A nanobody against a putative XRE family regulator, one replacement at a time

The surface this binder covers is a mixed one: faces of helices and the loops beside them, with acidic residues, lysines and greasy side chains close together. It belongs to a putative XRE family transcriptional regulator from Termititenax aidoneus; the sequence shown may be one domain of it. Proteins of this family typically bind DNA through a helix-turn-helix. The binder is a nanobody, a single antibody domain that makes contact through three loops, CDR1, CDR2 and CDR3.

Target sequence: MSRSERVKEEFGLKYDAKDIGAYIHKLRIAQKMSQYQLARCSGIGESVLMHTEKGSREPRLNTLLKIIDGLDMLPAEFWAEFN
Starting binder sequence: QVQLQESGGGLVQPGGSLRLSCAASGSISSISTMGWYRQAPGKQREPVAISGARRRINYAEPVKGRFTISRDNAQNKVYLQMNSLKPEDTAVYYCWLLQLLTIRESWGQGTQVTVSS

Predicted complex (target, then binder):
Amino acid sequence: MSRSERVKEEFGLKYDAKDIGAYIHKLRIAQKMSQYQLARCSGIGESVLMHTEKGSREPRLNTLLKIIDGLDMLPAEFWAEFN
Amino acid sequence: QVQLQESGGGLVQPGGSLRLSCAASGSISSISTMGWYRQAPGKQREPVAISGARRRINYAEPVKGRFTISRDNAQNKVYLQMNSLKPEDTAVYYCWLLQLLTIRESWGQGTQVTVSS
């Protein structure tokens, strides 16, 4: 059982790192950006973005905020789907 | 539904300038990415310049330093200032808009830019 699955079960969470990563991927593709381009716009490593999109690692809050900024979005806009 | 209307294309000599305009109408979210693509005869449509809703601006390498994208969000317009035009810039230029919250894109019908002596 992954750490993300344990957190979902233990705390009754509706969403996890895989859901967030998939949404980042969807937004990046819609904006026609490569992982390299989004990583550069976000000021993070391309490997960090790759793992975040796959949901294989829980990003730090700062990393997630940087990715949202790289997508040229406000945090409130990004989270609108997760209600 | 969003409709895009390009204007400003035409015939120009090498070294000349053109300014393309694109007006967006319809129900437009304040959270949109806009930009310009182009398609030369026999080639795939390619991005030229992209402007995010807030500050993201990206240019294709061949146009850096020669083309400038700008937006007028109050009028829902995006512009492309094209300076130092070259024959290889000849293409149909398309306006593009992505509504981020619905992940819905819209395309204009295109405007021809021809750079020829």
């Amino acid at each position: 059982m992954s750490r993300s699955e344990r957190v979902k079960e233990e705390f009754g969470l509706k969403y996890d790192a895989k859901d967030i990563g998939a949404y980042i991927h969807k937004l990046r593709i819609a904006q026609k950006m490569s992982q390299y381009q989004l990583a550069r716009c976000s000021g993070i490593g391309e490997s960090v973005l790759m793992h975040t999109e796959k949901g294989s690692r829980e990003p730090r809050l700062n990393t997630l905020l940087k990715i949202i900024d790289g997508l040229d979005m406000l945090p409130a806009e990004f989270w609108a789907e997760f209600n | 539904q969003v409709q895009l209307q390009e204007s400003g294309g035409g015939l120009v000599q090498p070294g000349g300038s053109l300014r393309l305009s694109c007006a967006a109408s319809g129900s437009i979210s304040s959270i949109s990415t806009m930009g310009w693509y182009r398609q030369a005869p026999g080639k795939q449509r390619e991005p030229v310049a992209i402007s995010g809703a807030r500050r993201r601006i990206n240019y294709a390498e061949p146009v850096k330093g020669r083309f400038t994208i700008s937006r007028d969000n109050a009028q829902n317009k995006v512009y492309l200032q094209m300076n130092s035009l070259k024959p290889e810039d000849t293409a149909v230029y398309y306006c593009w808009l992505l509504q981020l919250l619905t992940i819905r894109e819209s395309w204009g019908q295109g405007t021809q830019v021809t750079v020829s002596s």

Numbers simply count along each chain, not by an antibody scheme. Every structure here is computed, and so is every verdict on binding, which rests on how a structure prediction model rates the interface; nothing is measured.

In the starting model, the binder's CDR2 lies along the target's Asp69, Asp72, Leu74 and Glu77, with three arginines in a row, Arg54, Arg55 and Arg56. CDR3 brings mostly greasy side chains to the target's Lys26, Leu27, Ala30, Gln31 and Met73, while its Glu105 pairs with Lys32. CDR1 adds Ile31 against Glu77. Each step below starts from the working design, the best one so far.

Step one makes two replacements, Arg54 to Gly in CDR2 and Ile103 to Val in CDR3. The modelled interaction gets much weaker, and the working design stays as it is. Arg54 had paired its charge with the target's Glu77 and rested on Leu74; Ile103 had sat against Lys26 and Leu27. The new complex has no reliable placement, so its contacts can't be read. Glycine has no side chain to replace the arginine's charge, which may matter, but the two changes are not separated.

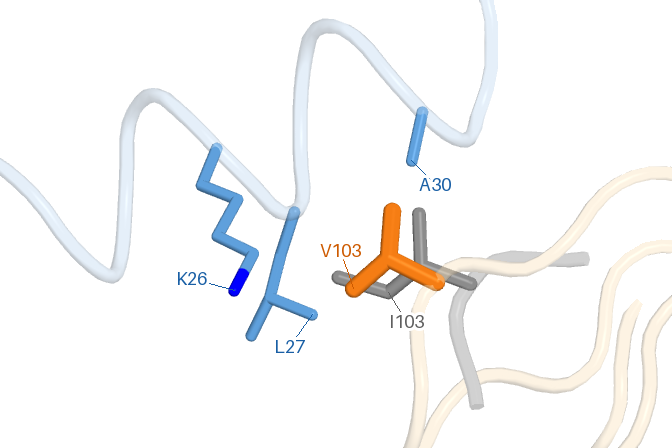
Ile103 to Val in close-up, with the target's Lys26, Leu27 and Ala30; here and in later close-ups the old side chain is gray, the new one orange and the target blue. Dashes in these pictures mark polar contacts in a single prediction; the text follows the consensus of the predictions, so the two can differ.

The second step is a single replacement in CDR2, Arg55 to Lys. The modelled interaction gets stronger, and Lys55 joins the working design. Arginine here made a salt bridge with the target's Asp69 and a backbone hydrogen bond to Asp72, and lysine keeps both. Keeping the positive charge plausibly explains why the swap is tolerated, though not why it helps. Ile31 also gains contact with Met73.

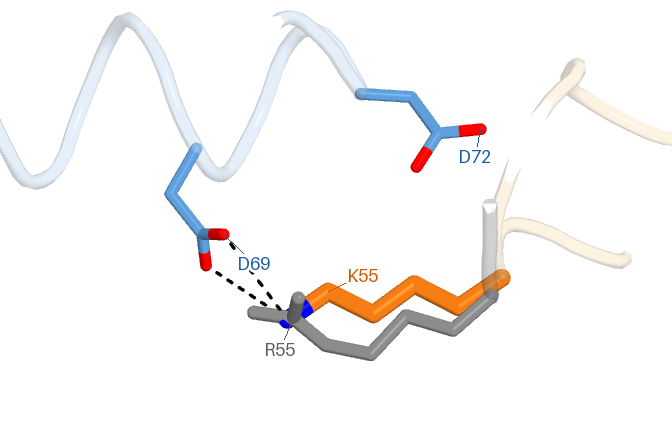
Arg55 to Lys in close-up, with the target's Asp69 and Asp72.

Next come four replacements together: Gly52 to Asn, Arg54 to Phe and Arg56 to Ile in CDR2, and Leu98 to Pro in CDR3. The modelled interaction gets much weaker, and the set is dropped. Before, Arg54 and Arg56 both held Asp72 through their backbones, and Leu98 lay on Ala30 and Gln31. The model gives no dependable arrangement afterwards. Removing two positive charges beside an acidic patch is a likely cost, but any of the four could be responsible.

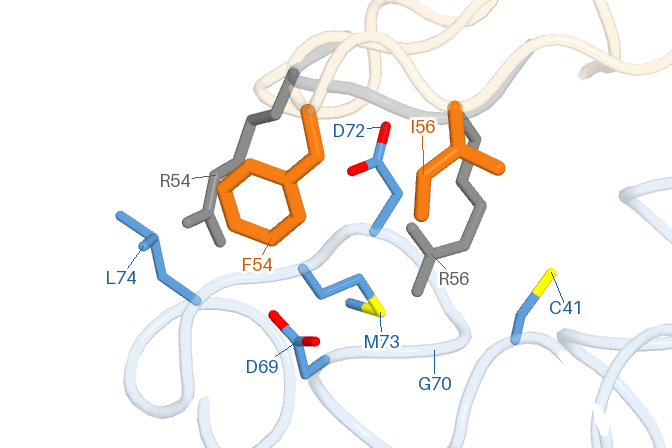
Arg54 to Phe and Arg56 to Ile, the variant laid onto the earlier design's pose, with the target's Cys41, Asp69, Gly70, Asp72, Met73 and Leu74.

Step four stays in CDR3, with Trp96 to Phe and Leu98 to Ile. The modelled interaction gets weaker, so neither is kept. Phe96 still rests on the target's Lys32, as tryptophan did. Ile98 keeps Ala30 but trades Gln31 for Lys32. Elsewhere, Ile31 loses Met73 and Leu100 loses Leu27. Phenylalanine is the smaller aromatic, which may leave the loop less well supported, though the pair can't be untangled.

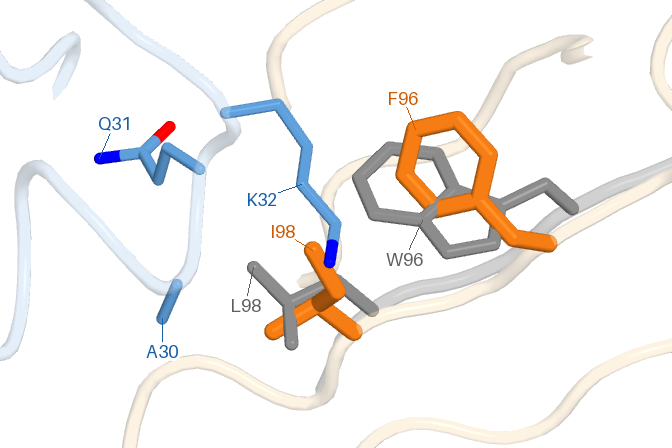
Trp96 to Phe and Leu98 to Ile in close-up, with the target's Ala30, Gln31 and Lys32.

The fifth step pairs Lys55 to Pro with Ile103 to Ala. The modelled interaction gets much weaker, and the working design is unchanged. Lys55 had its salt bridge with Asp69 and its backbone bond to Asp72; Ile103 had touched Lys26. No trustworthy pose remains to show what replaces them. Proline carries no charge to offer Asp69, a probable part of the loss, with alanine's share unknown.

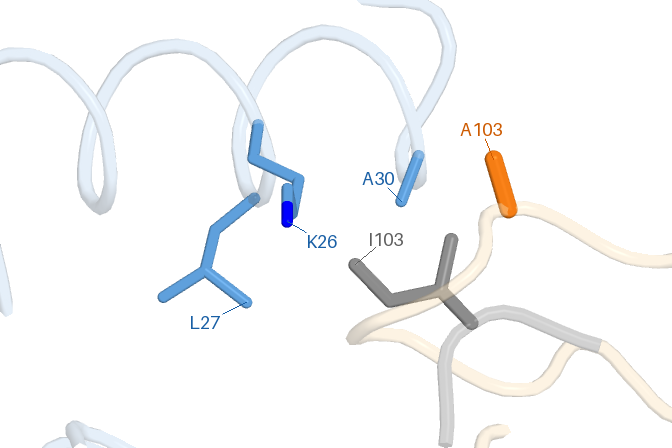
Ile103 to Ala in close-up, with the target's Lys26, Leu27 and Ala30.

In step six Arg54 to Thr is tried alone. The modelled interaction gets weaker, and Arg54 stays. In the working design this residue bonds to Asp72 through its backbone and lies on Leu74; with threonine, the prediction is too uncertain to list contacts. Threonine is much shorter and uncharged, so it probably covers less of this patch.

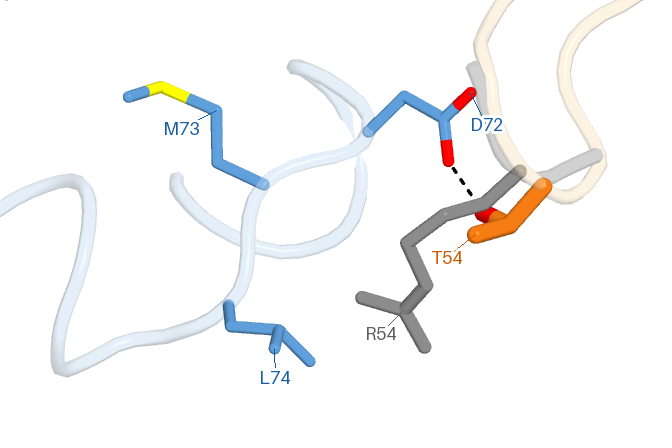
Arg54 to Thr in close-up, with the target's Asp72, Met73 and Leu74.

Two loops change in step seven, with Ala53 to Pro in CDR2 and Leu100 to Met in CDR3. The modelled interaction gets stronger, and both are carried forward. The contacts don't account for it. Pro53 gives up alanine's backbone hydrogen bond to Asp72 and rests against that residue instead. Met100 keeps Met73 but loses Leu27 and Gln31, and Ile31 and Thr33 each lose a contact too. Which replacement helps is open.

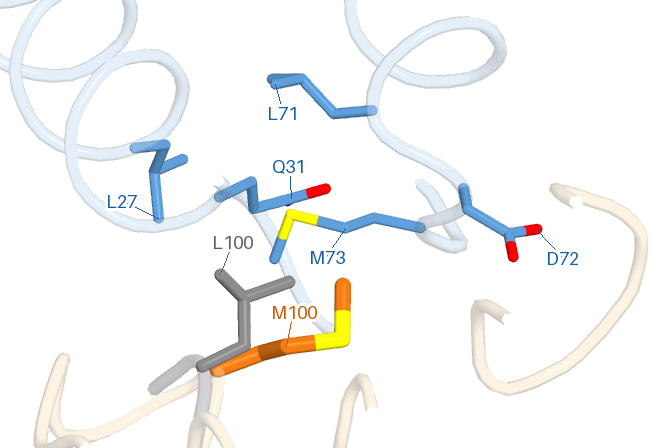
Leu100 to Met in close-up, with the target's Leu27, Gln31, Leu71, Asp72 and Met73.

Step eight returns to CDR3 with Ile103 to Glu, alone. The modelled interaction gets much weaker, and isoleucine stays. Yet Glu103 gains a salt bridge with the target's Lys26 and still touches it and Ala30, while the contact with Leu27 goes. Arg56 also loses its side-chain bond to the backbone of Gln31. A charged group set against nonpolar Ala30 may cost more than the new salt bridge returns.

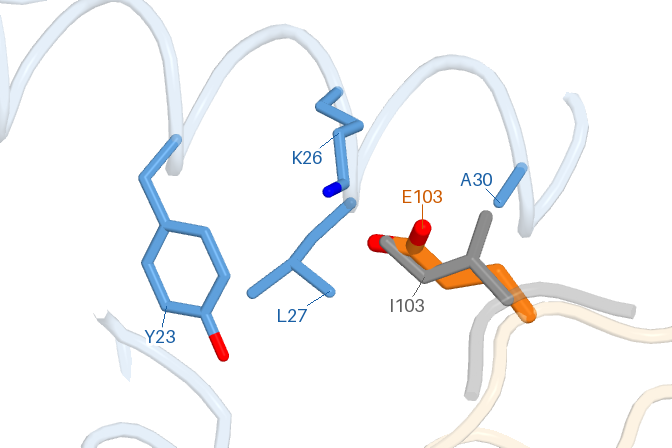
Ile103 to Glu in close-up, with the target's Tyr23, Lys26, Leu27 and Ala30.

Now a single replacement in CDR2, Gly52 to Asn. The modelled interaction gets much weaker, and glycine remains. Gly52 makes only light contact with Asp72, so little direct bonding is at stake, and the asparagine version has no confident placement. The likeliest reading is that this spot has little room for a side chain. The same replacement was among the four in step three, where it could have done much of the damage.

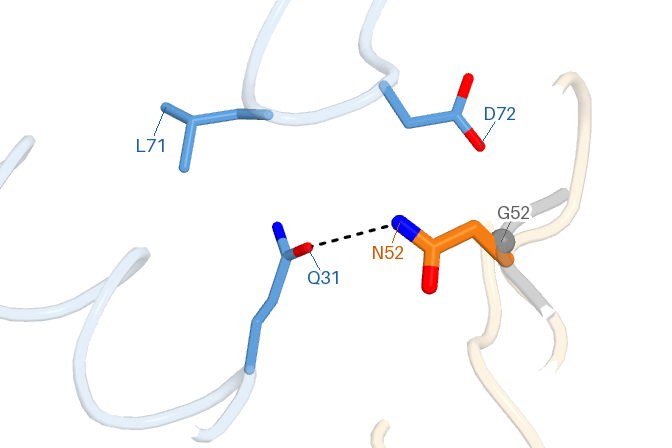
Gly52 to Asn in close-up, with the target's Gln31, Leu71 and Asp72.

Step ten combines Ile31 to Leu, Gly52 to Lys, Pro53 to Gly and Leu98 to Ile. The modelled interaction gets much weaker, and all four are set aside. Ile31 had rested on Glu77, Pro53 on Asp72, and Leu98 on Ala30 and Gln31; the new pose is too unsure to compare. A bulky lysine in place of Gly52 is a natural suspect after the asparagine result, but not a proven one.

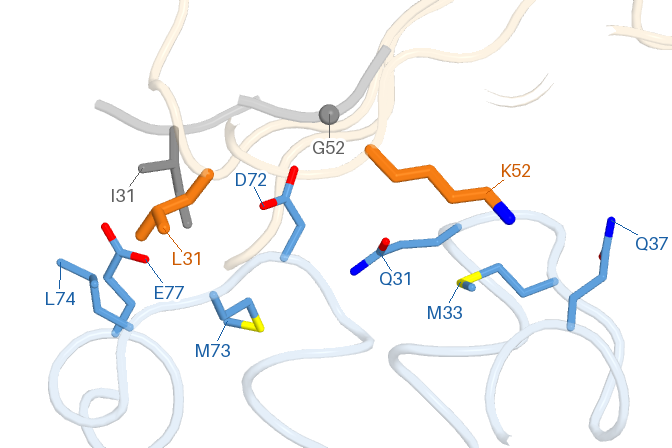
Ile31 to Leu and Gly52 to Lys, the variant laid onto the earlier design's pose, with the target's Gln31, Met33, Gln37, Asp72, Met73, Leu74 and Glu77.

Another foursome follows: Ile31 to Val and Thr33 to Leu in CDR1, Arg54 to Pro and Arg56 to Lys in CDR2. The modelled interaction gets much weaker, and the working design holds. Arg54 had been bonding to Asp72, pairing with Glu77 and covering Leu74, while Arg56 bonded to Gln31 and Asp72. None of this can be traced in the new model. Proline can't supply the charge that met Glu77, one plausible loss among several.

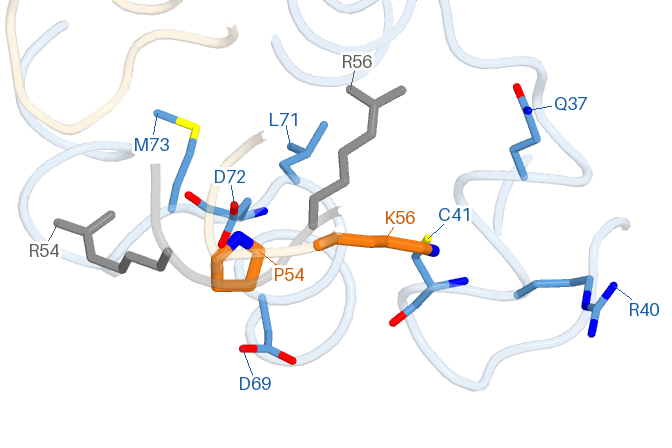
Arg54 to Pro and Arg56 to Lys, the variant laid onto the earlier design's pose, with the target's Gln37, Arg40, Cys41, Asp69, Leu71, Asp72 and Met73.

Step twelve takes Ile31 to His, Lys55 to Leu, Arg56 to Tyr and Leu98 to Tyr. The modelled interaction gets much weaker, and nothing is kept. Lys55 had paired with Asp69, Arg56 had bonded to Gln31 and Asp72, and Leu98 had covered Ala30 and Gln31. The prediction again commits to no pose. Leucine leaves Asp69 without a charged partner, which probably hurts, though three other changes came with it.

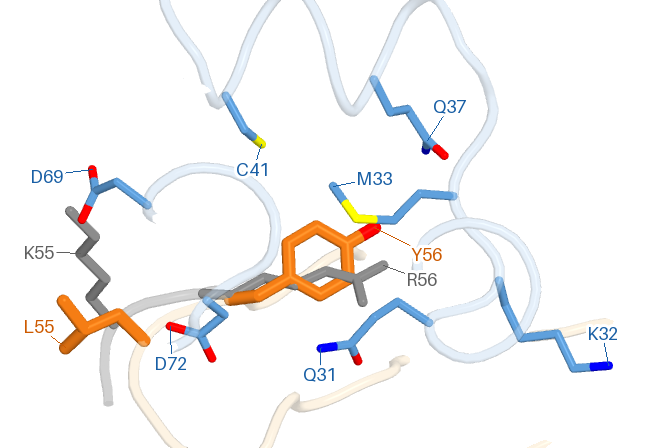
Lys55 to Leu and Arg56 to Tyr in close-up, with the target's Gln31, Lys32, Met33, Gln37, Cys41, Asp69 and Asp72.

The next set is Ile31 to Thr, Lys55 to Arg, Arg56 to Leu and Met100 to Leu. The modelled interaction holds about level, so the working design stays. Thr31 adds a hydrogen bond to Glu77 and Leu100 regains Leu27 and Gln31. Against that, Arg55 loses the salt bridge with Asp69 and Leu56 loses the side-chain bonds to Gln31, keeping its backbone bond to Asp72. Gains and losses seem to offset each other.

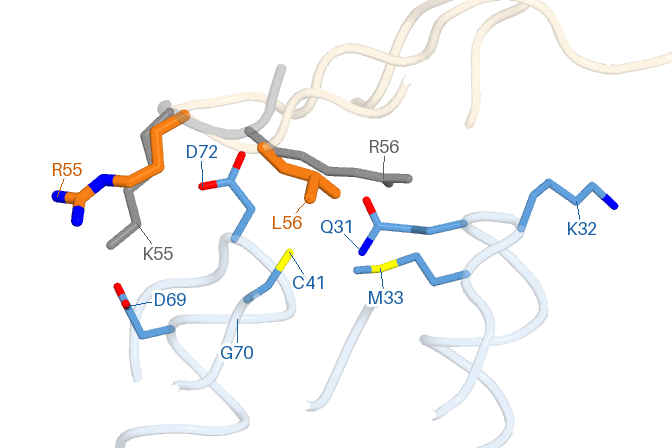
Lys55 to Arg and Arg56 to Leu in close-up, with the target's Gln31, Lys32, Met33, Cys41, Asp69, Gly70 and Asp72.

Step fourteen repeats three of those, Ile31 to Thr, Lys55 to Arg and Met100 to Leu, and adds Pro53 to Ala while leaving Arg56 alone. The modelled interaction gets weaker, and the set is refused. On paper the contacts look richer: Thr31 bonds to Glu77, Ala53 to Asp72 through its backbone, Arg55 keeps Asp69, and Leu100 touches more residues. So the contacts don't explain the result. Still, three of the four changes restore the starting residues at 53, 55 and 100, and the decline agrees with the earlier gains there.

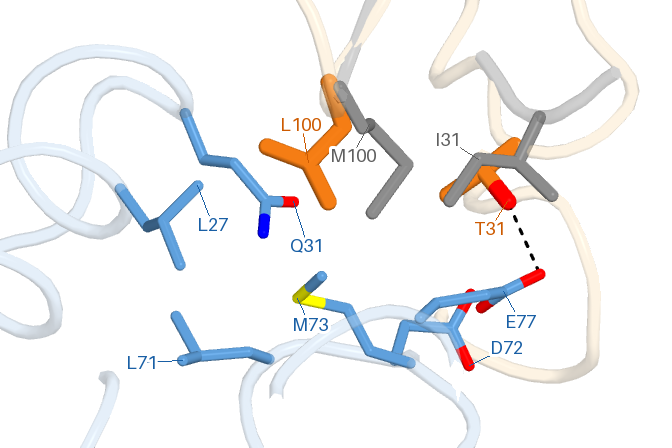
Ile31 to Thr and Met100 to Leu in close-up, with the target's Leu27, Gln31, Leu71, Asp72, Met73 and Glu77.

Step fifteen goes back to position 54, with Arg54 to His alone. The modelled interaction gets stronger, and His54 enters the working design. The backbone bond to Asp72 survives. The salt bridge with Glu77 gives way to a hydrogen bond, and the side chain now lies on Asp72 and Met73 as well as Leu74. Histidine may suit this spot because its ring can both pack and hydrogen-bond.

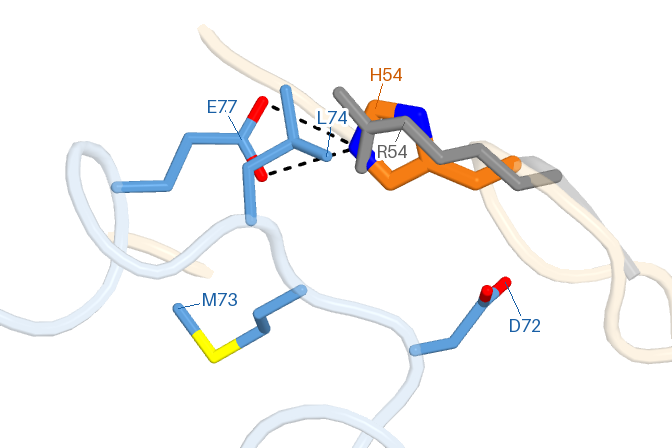
Arg54 to His in close-up, with the target's Asp72, Met73, Leu74 and Glu77.

Step sixteen brings Ile31 to Thr and Thr33 to Asn in CDR1, with Gln99 to Asn and Ile103 to Gly in CDR3. The modelled interaction gets stronger, and all four are adopted. Thr31 stays on Glu77 but leaves Met73; Asn33 and Asn99 make only glancing contact. Gly103 surrenders Lys26 and Leu27. Meanwhile Arg56 gains a bond to the backbone of Gly70, and Met100 reaches Asp72. The contacts don't single out a cause, and no step tests these four apart.

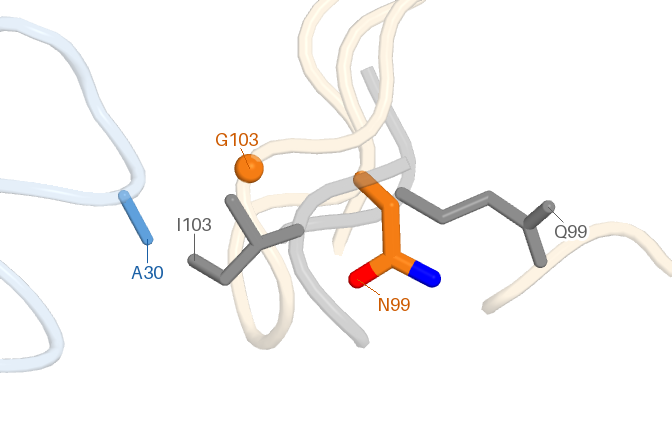
Gln99 to Asn and Ile103 to Gly, the old binder laid onto the new pose, with the target's Ala30.

That last working design is the best of the series, and its modelled interaction is much stronger than the starting one's.

Final binder sequence: QVQLQESGGGLVQPGGSLRLSCAASGSISSTSNMGWYRQAPGKQREPVAISGPHKRINYAEPVKGRFTISRDNAQNKVYLQMNSLKPEDTAVYYCWLLNMLTGRESWGQGTQVTVSS

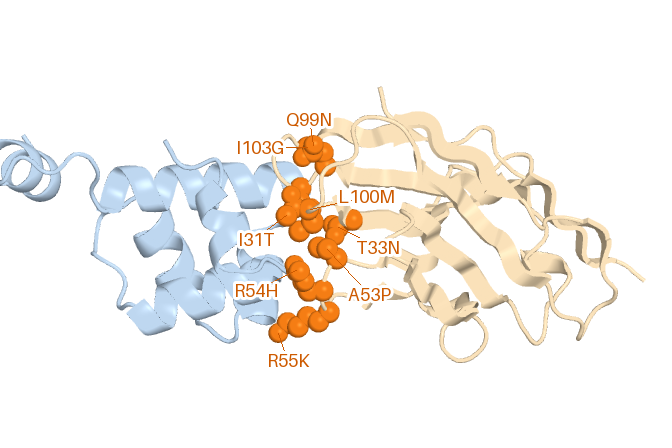
The whole final complex, target pale blue and binder pale orange, with the side chains that differ from the start shown as orange spheres.

So what does this target want, as far as the predictions go? CDR2 carries the heart of the interface, against Asp69, Asp72 and Glu77. Position 55 favors a positive charge facing Asp69, and lysine is predicted to do better than arginine. Position 54 favors a side chain that can both cover Leu74 and bond to Glu77; histidine beats arginine, and threonine falls short. Position 52 should stay glycine, since asparagine alone is costly. Arginine at 56 bonds widely, but leucine was tolerated within one mixed set, so its necessity is unsettled.

In CDR3, a greasy side chain is favored at 98 and 100. Leucine is the safe choice at 98, as every set that changed it lost ground, and methionine at 100 arrived with Pro53 in a set that gained. Trp96 is best left alone, with the doubt that phenylalanine was only tried beside another change. At 103, avoid glutamate; glycine is acceptable in the final combination, so a large greasy residue isn't essential there. In CDR1, threonine at 31 works in that same combination. Above all, the predictions favor matching the acidic patch with positive or hydrogen-bonding side chains, and keeping bulk away from position 52.